Interviewer: The target is thiosulfate sulfurtransferase/rhodanese-like domain-containing protein 3 isoform X1 from Rhopilema esculentum, possibly just one domain of it: MIRAAFFILNLILVAHAGSKEEPPIGVTVEQLFELMRSEDVTLIDVREPWELSVMGKIAGSTNIQGWKLKYALSLSSGEFKKRYGISLPAKNDCNLIFHCATGGRSLKAVTLARQMGWYCSRHLLGGFKAWKEYFE

The starting nanobody, numbered sequentially rather than by an antibody scheme, is: QVQLVESGGGLVQPGRSLRLSCAASGYDISNDDAAWYRQAPGKQRELVASIYNNGWTIYADSVKGRFTISRDNGKNTVYLQMNSLKPEDTAVYYCNVDGGTYWGQGTQVTVSS

In silico complex, binder last:
């Protein structure tokens, strides 16, 4: 009994000491709305262009199709701005946020972006569908 | 390695039905978005229908009420049920998975009397 208590306590201490808090990978619609009102957010819509035409877009977003994203994020800052009309976010930017229709493609997008060095980037949980439902 | 193979196209009279299939191999489509597009000669490729990983569906206005997109993840296949076909539905139909990432080679649908 005493030996088990010592083991449990040591495991808790080791786990706690070894943990690093990472920014959550996702944001809710409410959190994104607040960020966009109070900060300089780079919002990347990874949907196909027809989805924007049929369903609309989030104001201030830039469309970069998900299958082109690795290429886009590999561009120099100058070429990225020339091609997309916005600044390539700094690697430490926590306000680089991806979205799609329902959250699936944007999870792949933020995973890729973090692997490429944007370790603080996030994505919109529930995508455009959740955004639209929140504001309708 | 990833292949999407469309089937079920053909020549049909107006008012008839066809069911298109898109069988995927080398890739499990069960958690991805899928779509059908079509391209008539001299026209740009256009969306017909999309089915998202959460089951949400979107249809082009020209096919709403006539076409139904569905999927069978056990067969790794996406379907397009095309009812009440019209001459303007004549096109090559393409299957797409993962938002533009994977494409089939297309199947011809011709609606003519």
């Amino acid at each position: 009994m005493i030996r088990a208590a010592f083991f449990i306590l040591n495991l808790i201490l080791v786990a706690h000491a070894g943990s690093k808090e990472e920014p959550p990978i996702g944001v809710t619609v409410e959190q994104l709305f607040e960020l966009m009102r109070s900060e300089d957010v780079t919002l990347i819509d990874v949907r196909e262009p027809w989805e924007l035409s049929v369903m609309g877009k989030i104001a201030g977003s830039t469309n970069i199709q998900g299958w082109k994203l690795k290429y886009a994020l590999s561009l120099s800052s100058g070429e990225f701005k020339k091609r997309y009309g916005i600044s390539l976010p700094a690697k430490n930017d926590c306000n680089l946020i991806f979205h799609c229709a329902t959250g699936g493609r944007s999870l792949k997008a933020v995973t890729l972006a973090r692997q490429m060095g944007w370790y603080c980037s996030r994505h919109l949980l529930g995508g455009f569908k959740a955004w639209k439902e929140y504001f309708e | 390695q990833v292949q999407l193979v469309e089937s079920g196209g053909g020549l049909v009279q107006p008012g008839r039905s066809l069911r298109l299939s898109c069988a995927a191999s080398g890739y499990d489509i069960s958690n991805d978005d899928a779509a059908w597009y079509r391209q008539a000669p001299g026209k740009q490729r256009e969306l017909v229908a999309s089915i998202y990983n959460n089951g949400w569906t979107i249809y082009a206005d020209s096919v709403k009420g006539r076409f139904t997109i569905s999927r069978d993840n056990g067969k790794n296949t996406v379907y397009l049920q095309m009812n009440s076909l019209k001459p303007e539905d004549t096109a090559v139909y393409y299957c797409n998975v993962d938002g533009g990432t994977y494409w089939g080679q297309g199947t011809q649908v011709t609606v003519s009397s």

How does it sit?

Designer: The structures and binding outcomes here are all computed, and none has been measured. The binder's Y37, L47, S50 and I58 surround the target's helical W50, with Y37 also hydrogen-bonding to it. In CDR2, Y52 hydrogen-bonds to target E51 and rests against target A101 and T102. N53 hydrogen-bonds to that T102, N54 leans on it, and W56 covers target M55 and K129. Binder D33 forms a salt bridge with target R105, while D32 and D98 pair with target K108.

Interviewer: What does the first trial, Y52F/N53S/T101Y, do?

Designer: Predicted binding is much weaker, and no reliable pose emerges. Phenylalanine lacks the hydroxyl that can bond to target E51, and serine may be too short to reach target T102. In CDR3, tyrosine adds bulk where threonine only grazed target W67. Any of these could be responsible.

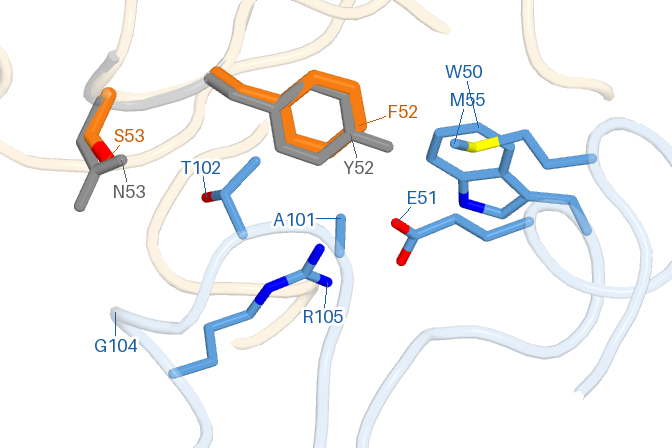
Y52F/N53S near target E51, A101 and T102, with old side chains gray, new ones orange and target residues blue. Throughout, dashed lines are the polar contacts of just the one model drawn; the description keeps to bonds found in a majority of the models.

Interviewer: And Y52D/N53I, in CDR2?

Designer: It is expected to be a far weaker binder, with no dependable placement. Aspartate removes the ring and would bring a negative charge near target E51. Isoleucine's side chain cannot hydrogen-bond to target T102.

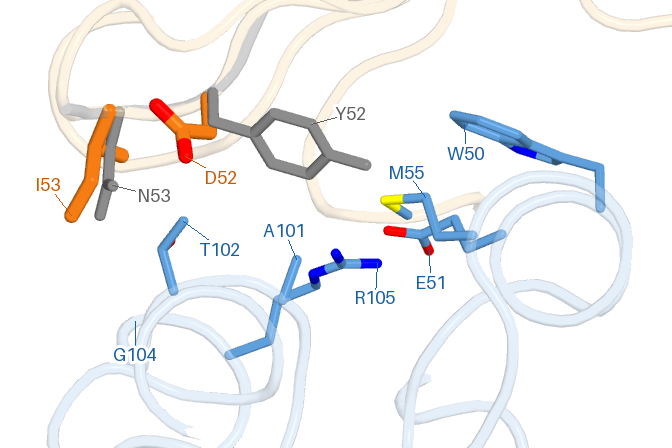
Y52D/N53I laid onto the earlier pose, near target E51, A101 and T102.

Interviewer: How about S50T/N54D/T101N?

Designer: That is predicted to be neutral, so the start remains the running best. Binder T50 lies against target W50 as serine did. D54 stays on target T102 and adds a salt bridge to target K129, while N101 settles against target W67. The contacts don't explain why these additions bring no net gain.

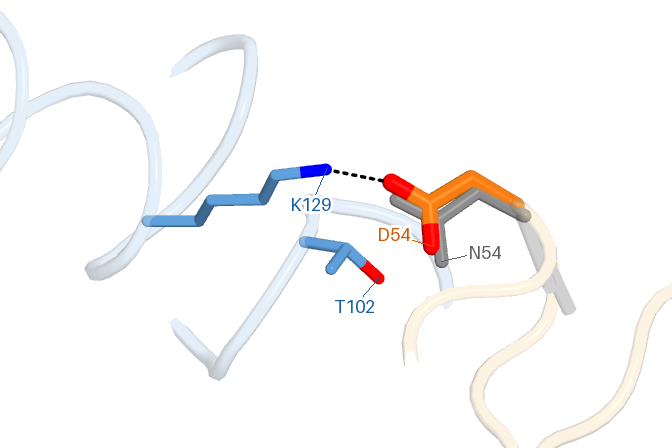
N54D with target T102 and K129.

Interviewer: What happens with Y27N/N54D/T101N?

Designer: Computed binding goes up, making this the running best. The bridge to target K129 and the contact with target W67 appear again. In CDR1, Y27 only brushed target K108, and asparagine has no lasting contact. Pairing an acid with lysine plausibly helps, but the previous trial had that too, so the bridge alone cannot explain the gain.

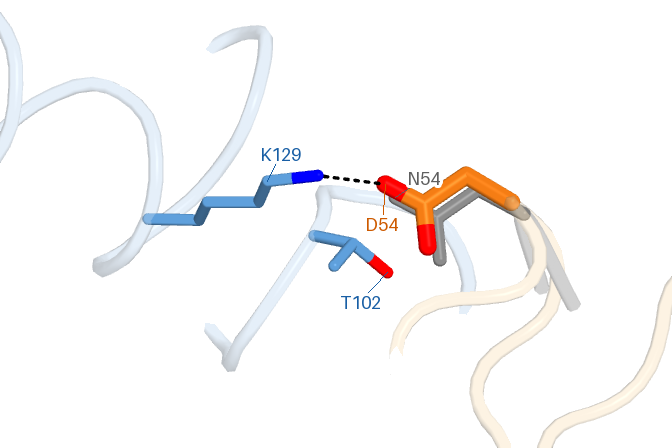
N54D beside target T102 and K129.

Interviewer: From there, what about N53S/D54N/I58V?

Designer: It is far less likely to bind, by the model, and its position is uncertain. These CDR2 changes shorten the hydrogen-bond partner of target T102, remove the charge facing target K129 and trim the side chain against target W50. Their effects can't be separated.

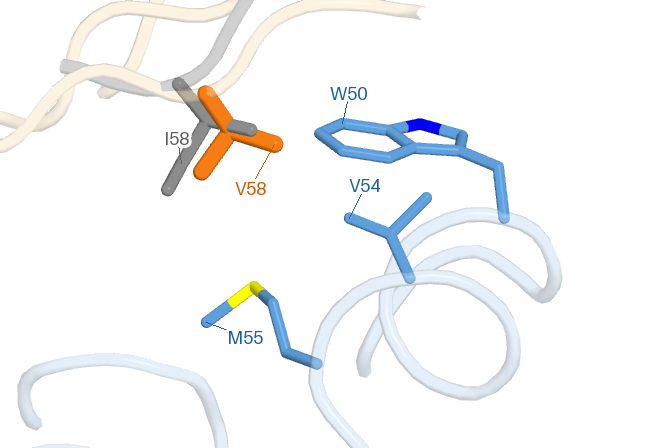
I58V near target W50, V54 and M55.

Interviewer: And Y52F/G100K?

Designer: Predicted binding falls sharply, with no trustworthy pose. The hydroxyl facing target E51 is gone again, this time with N53 intact. However, a long, charged lysine also replaces a CDR3 glycine that skimmed target E48 and W67, and it might fit poorly.

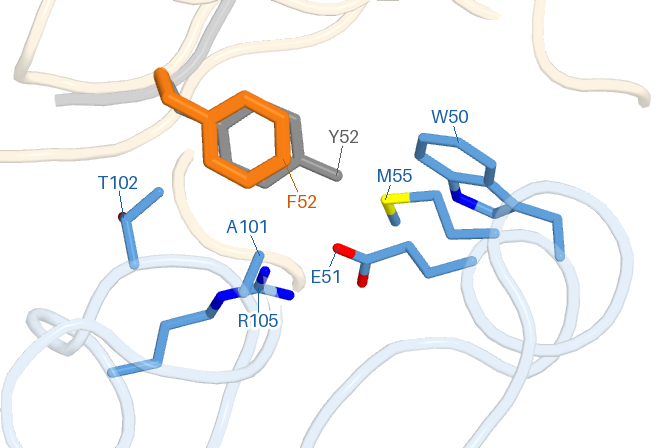
Y52F laid onto the earlier pose, near target E51, A101 and T102.

Interviewer: What comes of D28T/G100L?

Designer: This is expected to be a stronger binder and becomes the running best. Neither residue at CDR1 position 28 holds a steady contact, and L100 only grazes target W67. Elsewhere, binder D98 now lies against target R105. Replacing a flexible glycine may steady CDR3, though that is an inference and D28T could contribute.

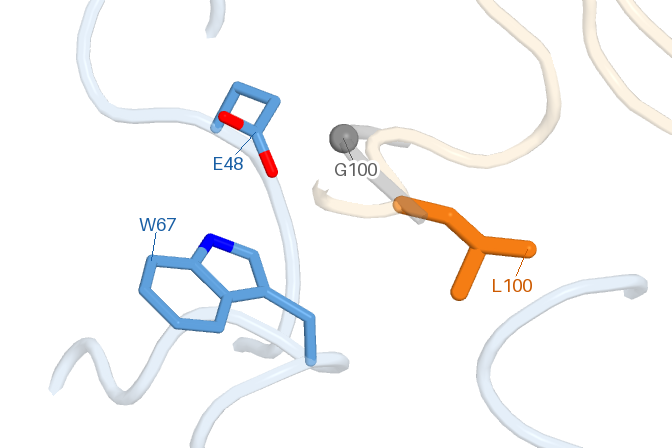
G100L with target E48 and W67.

Interviewer: Next is Y52F/N53S/L100G.

Designer: Computed binding drops a long way, and the binder finds no convincing placement. The CDR2 hydrogen bonds to target E51 and T102 are at risk, as in the first trial, and glycine's return near target W67 may loosen CDR3.

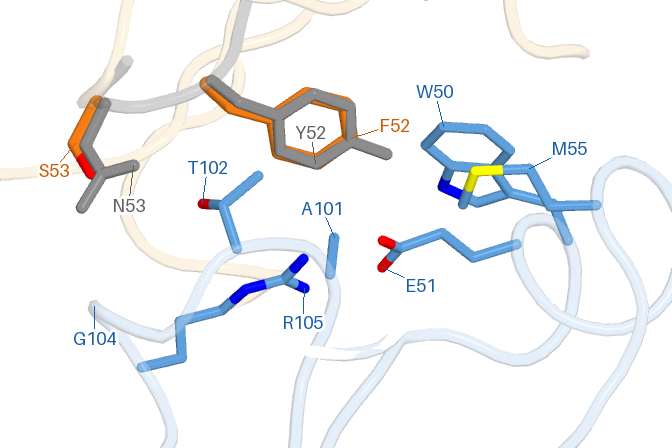
Y52F/N53S near target E51, A101 and T102.

Interviewer: What about Y52L/N53R?

Designer: Predicted binding is weaker, and the pose changes. Binder L52 now rests on target Y71, while R53 lies against target R83, bringing positive charges together. Leucine cannot reproduce tyrosine's bond to target E51, and arginine is much longer than the asparagine that met target T102, which may explain the move.

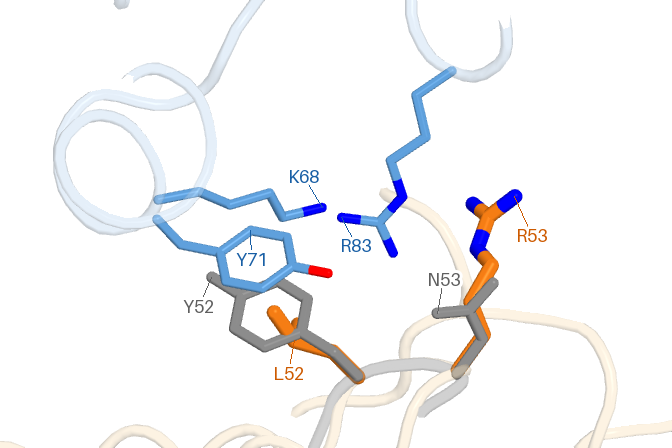
Y52L/N53R with the old binder laid onto the new pose, near target K68, Y71 and R83.

Interviewer: And Y52F/D54Y?

Designer: The pair is predicted to be strongly deleterious, leaving no credible pose. It removes both the hydroxyl facing target E51 and the charge facing target K129. Every variant replacing Y52 has fared worse, which suggests its ring and hydroxyl matter, although it never changes alone.

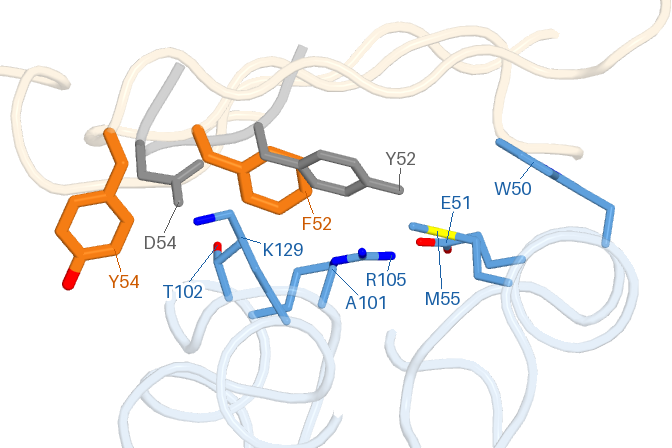
Y52F/D54Y near target E51, T102 and K129.

Interviewer: How does S50T/L100S fare?

Designer: It is more likely to bind, by the model, and takes over as the running best. Threonine, at the start of CDR2, keeps the contact with target W50, and its extra methyl may fit more snugly, though it was also part of the neutral trial. S100 brushes target W67 as leucine did, so a large hydrophobic group seems unnecessary there. The contacts offer no clear reason for the gain.

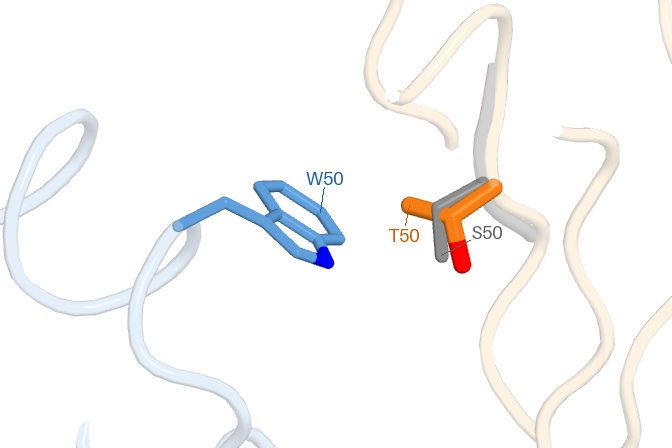
S50T against target W50.

Interviewer: What does I58E/D98Q do?

Designer: Predicted binding is far weaker, with no reliable pose. In the running best, I58 lies against target M55, a greasy neighbor ill suited to glutamate. CDR3's D98 touches target R105 and pairs with target K108, and neutral glutamine cannot keep that salt bridge.

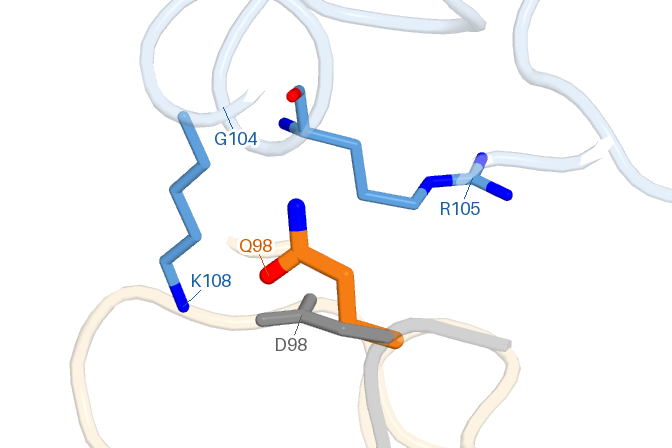
D98Q laid onto the earlier pose, near target G104, R105 and K108.

Interviewer: And D54N/S100G?

Designer: Computed binding goes down steeply, although a pose survives. N54 still touches target T102 but loses the bridge to target K129, and G100 skims target E48 and W67. Binder Y37 also stops packing against target W50, and D98 against target R105. The latter contact appeared when glycine was replaced, which fits the idea that a side chain at position 100 steadies CDR3.

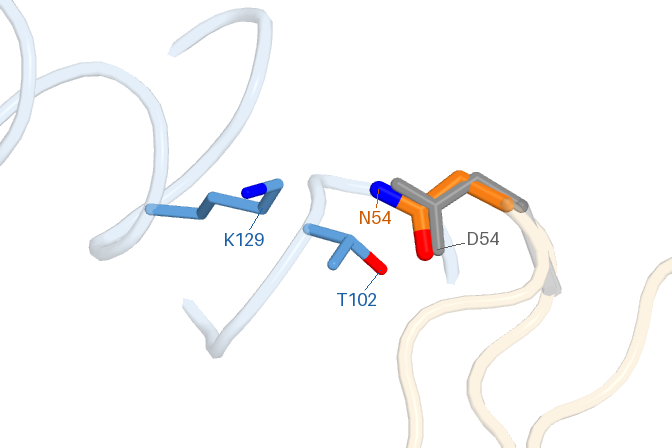
D54N with target T102 and K129.

Interviewer: What about T50S/I58V/N101A?

Designer: It is expected to be a weaker binder. S50 still meets target W50, V58 touches target W50 and M55, and A101 stays on target W67. Binder Y52 even gains contact with target M55. Each new side chain is smaller, so the fit may be looser, but the contacts themselves don't account for the decline.

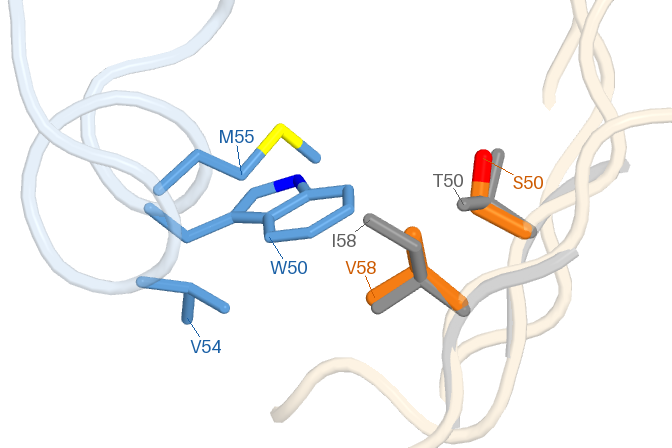
I58V/T50S near target W50, V54 and M55.

Interviewer: How does D33K/D54H turn out?

Designer: It is much less likely to bind, by the model, and cannot be placed with confidence. Lysine in CDR1 would turn the attraction to target R105 into repulsion. Histidine, mostly neutral, cannot replace the negative charge facing target K129.

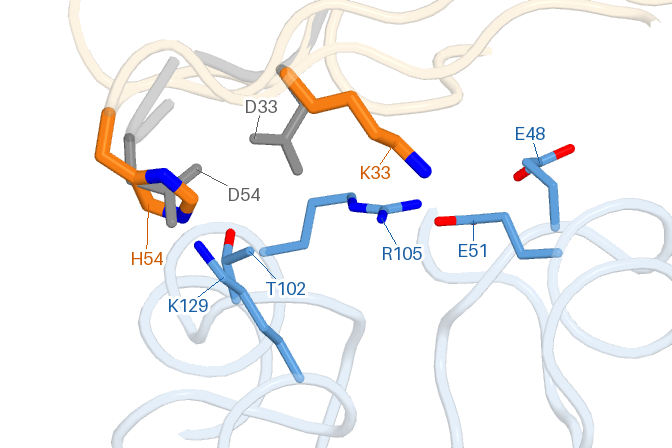
D54H/D33K laid onto the earlier pose, near target E51, R105 and K129.

Interviewer: And D54S/W56Y/I58F?

Designer: These CDR2 changes are predicted to be very deleterious, and no dependable pose remains. Serine gives up the bridge to target K129. Tyrosine offers less surface than the tryptophan spanning target M55, T102 and K129, and phenylalanine may crowd that methionine.

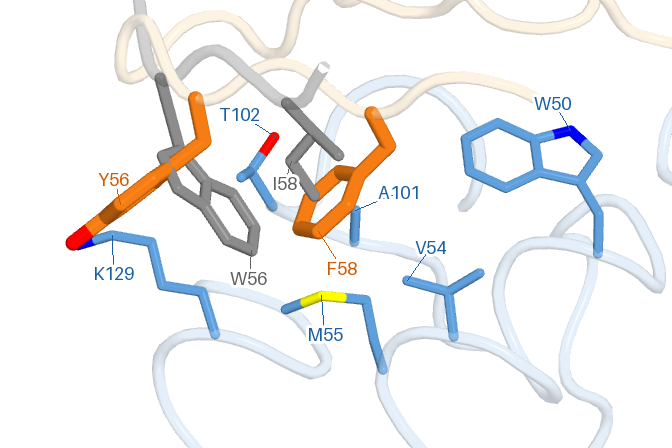
W56Y/I58F near target W50, M55, T102 and K129.

Interviewer: Which design is best overall?

Designer: The one carrying Y27N/D28T/S50T/N54D/G100S/T101N. Its modelled interface is confident, and its predicted binding is far stronger than the start's.

Its sequence is: QVQLVESGGGLVQPGRSLRLSCAASGNTISNDDAAWYRQAPGKQRELVATIYNDGWTIYADSVKGRFTISRDNGKNTVYLQMNSLKPEDTAVYYCNVDGSNYWGQGTQVTVSS

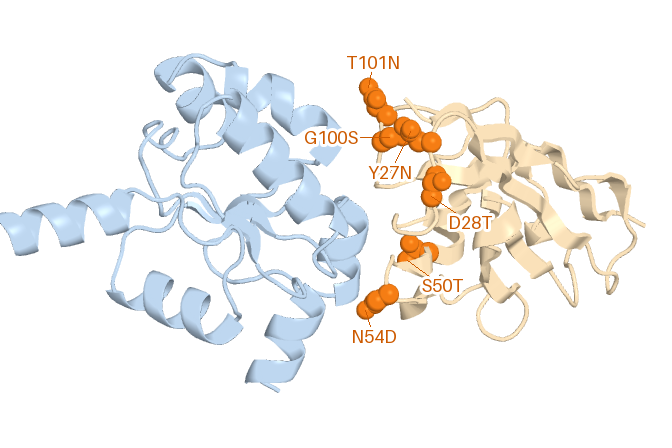
The final complex, with the target pale blue, the binder pale orange and side chains that differ from the start as orange spheres.

Interviewer: So what does this target want from a binder?

Designer: The predictions favor acids facing its positive residues: binder D33 for target R105, D32 and D98 for target K108, and D54 for target K129. They favor Y52 and N53 as hydrogen-bond partners for target E51 and T102. Binder Y37, L47 and T50 enclose target W50, while W56 and I58 give target M55 hydrophobic cover. Near target W67, they lean toward serine at binder position 100 and asparagine at 101.

They argue against replacing Y52 or N53, neutralizing or reversing the acids, swapping I58, or returning to glycine at 100. Because the changes always come in groups, the support for each individual preference is indirect.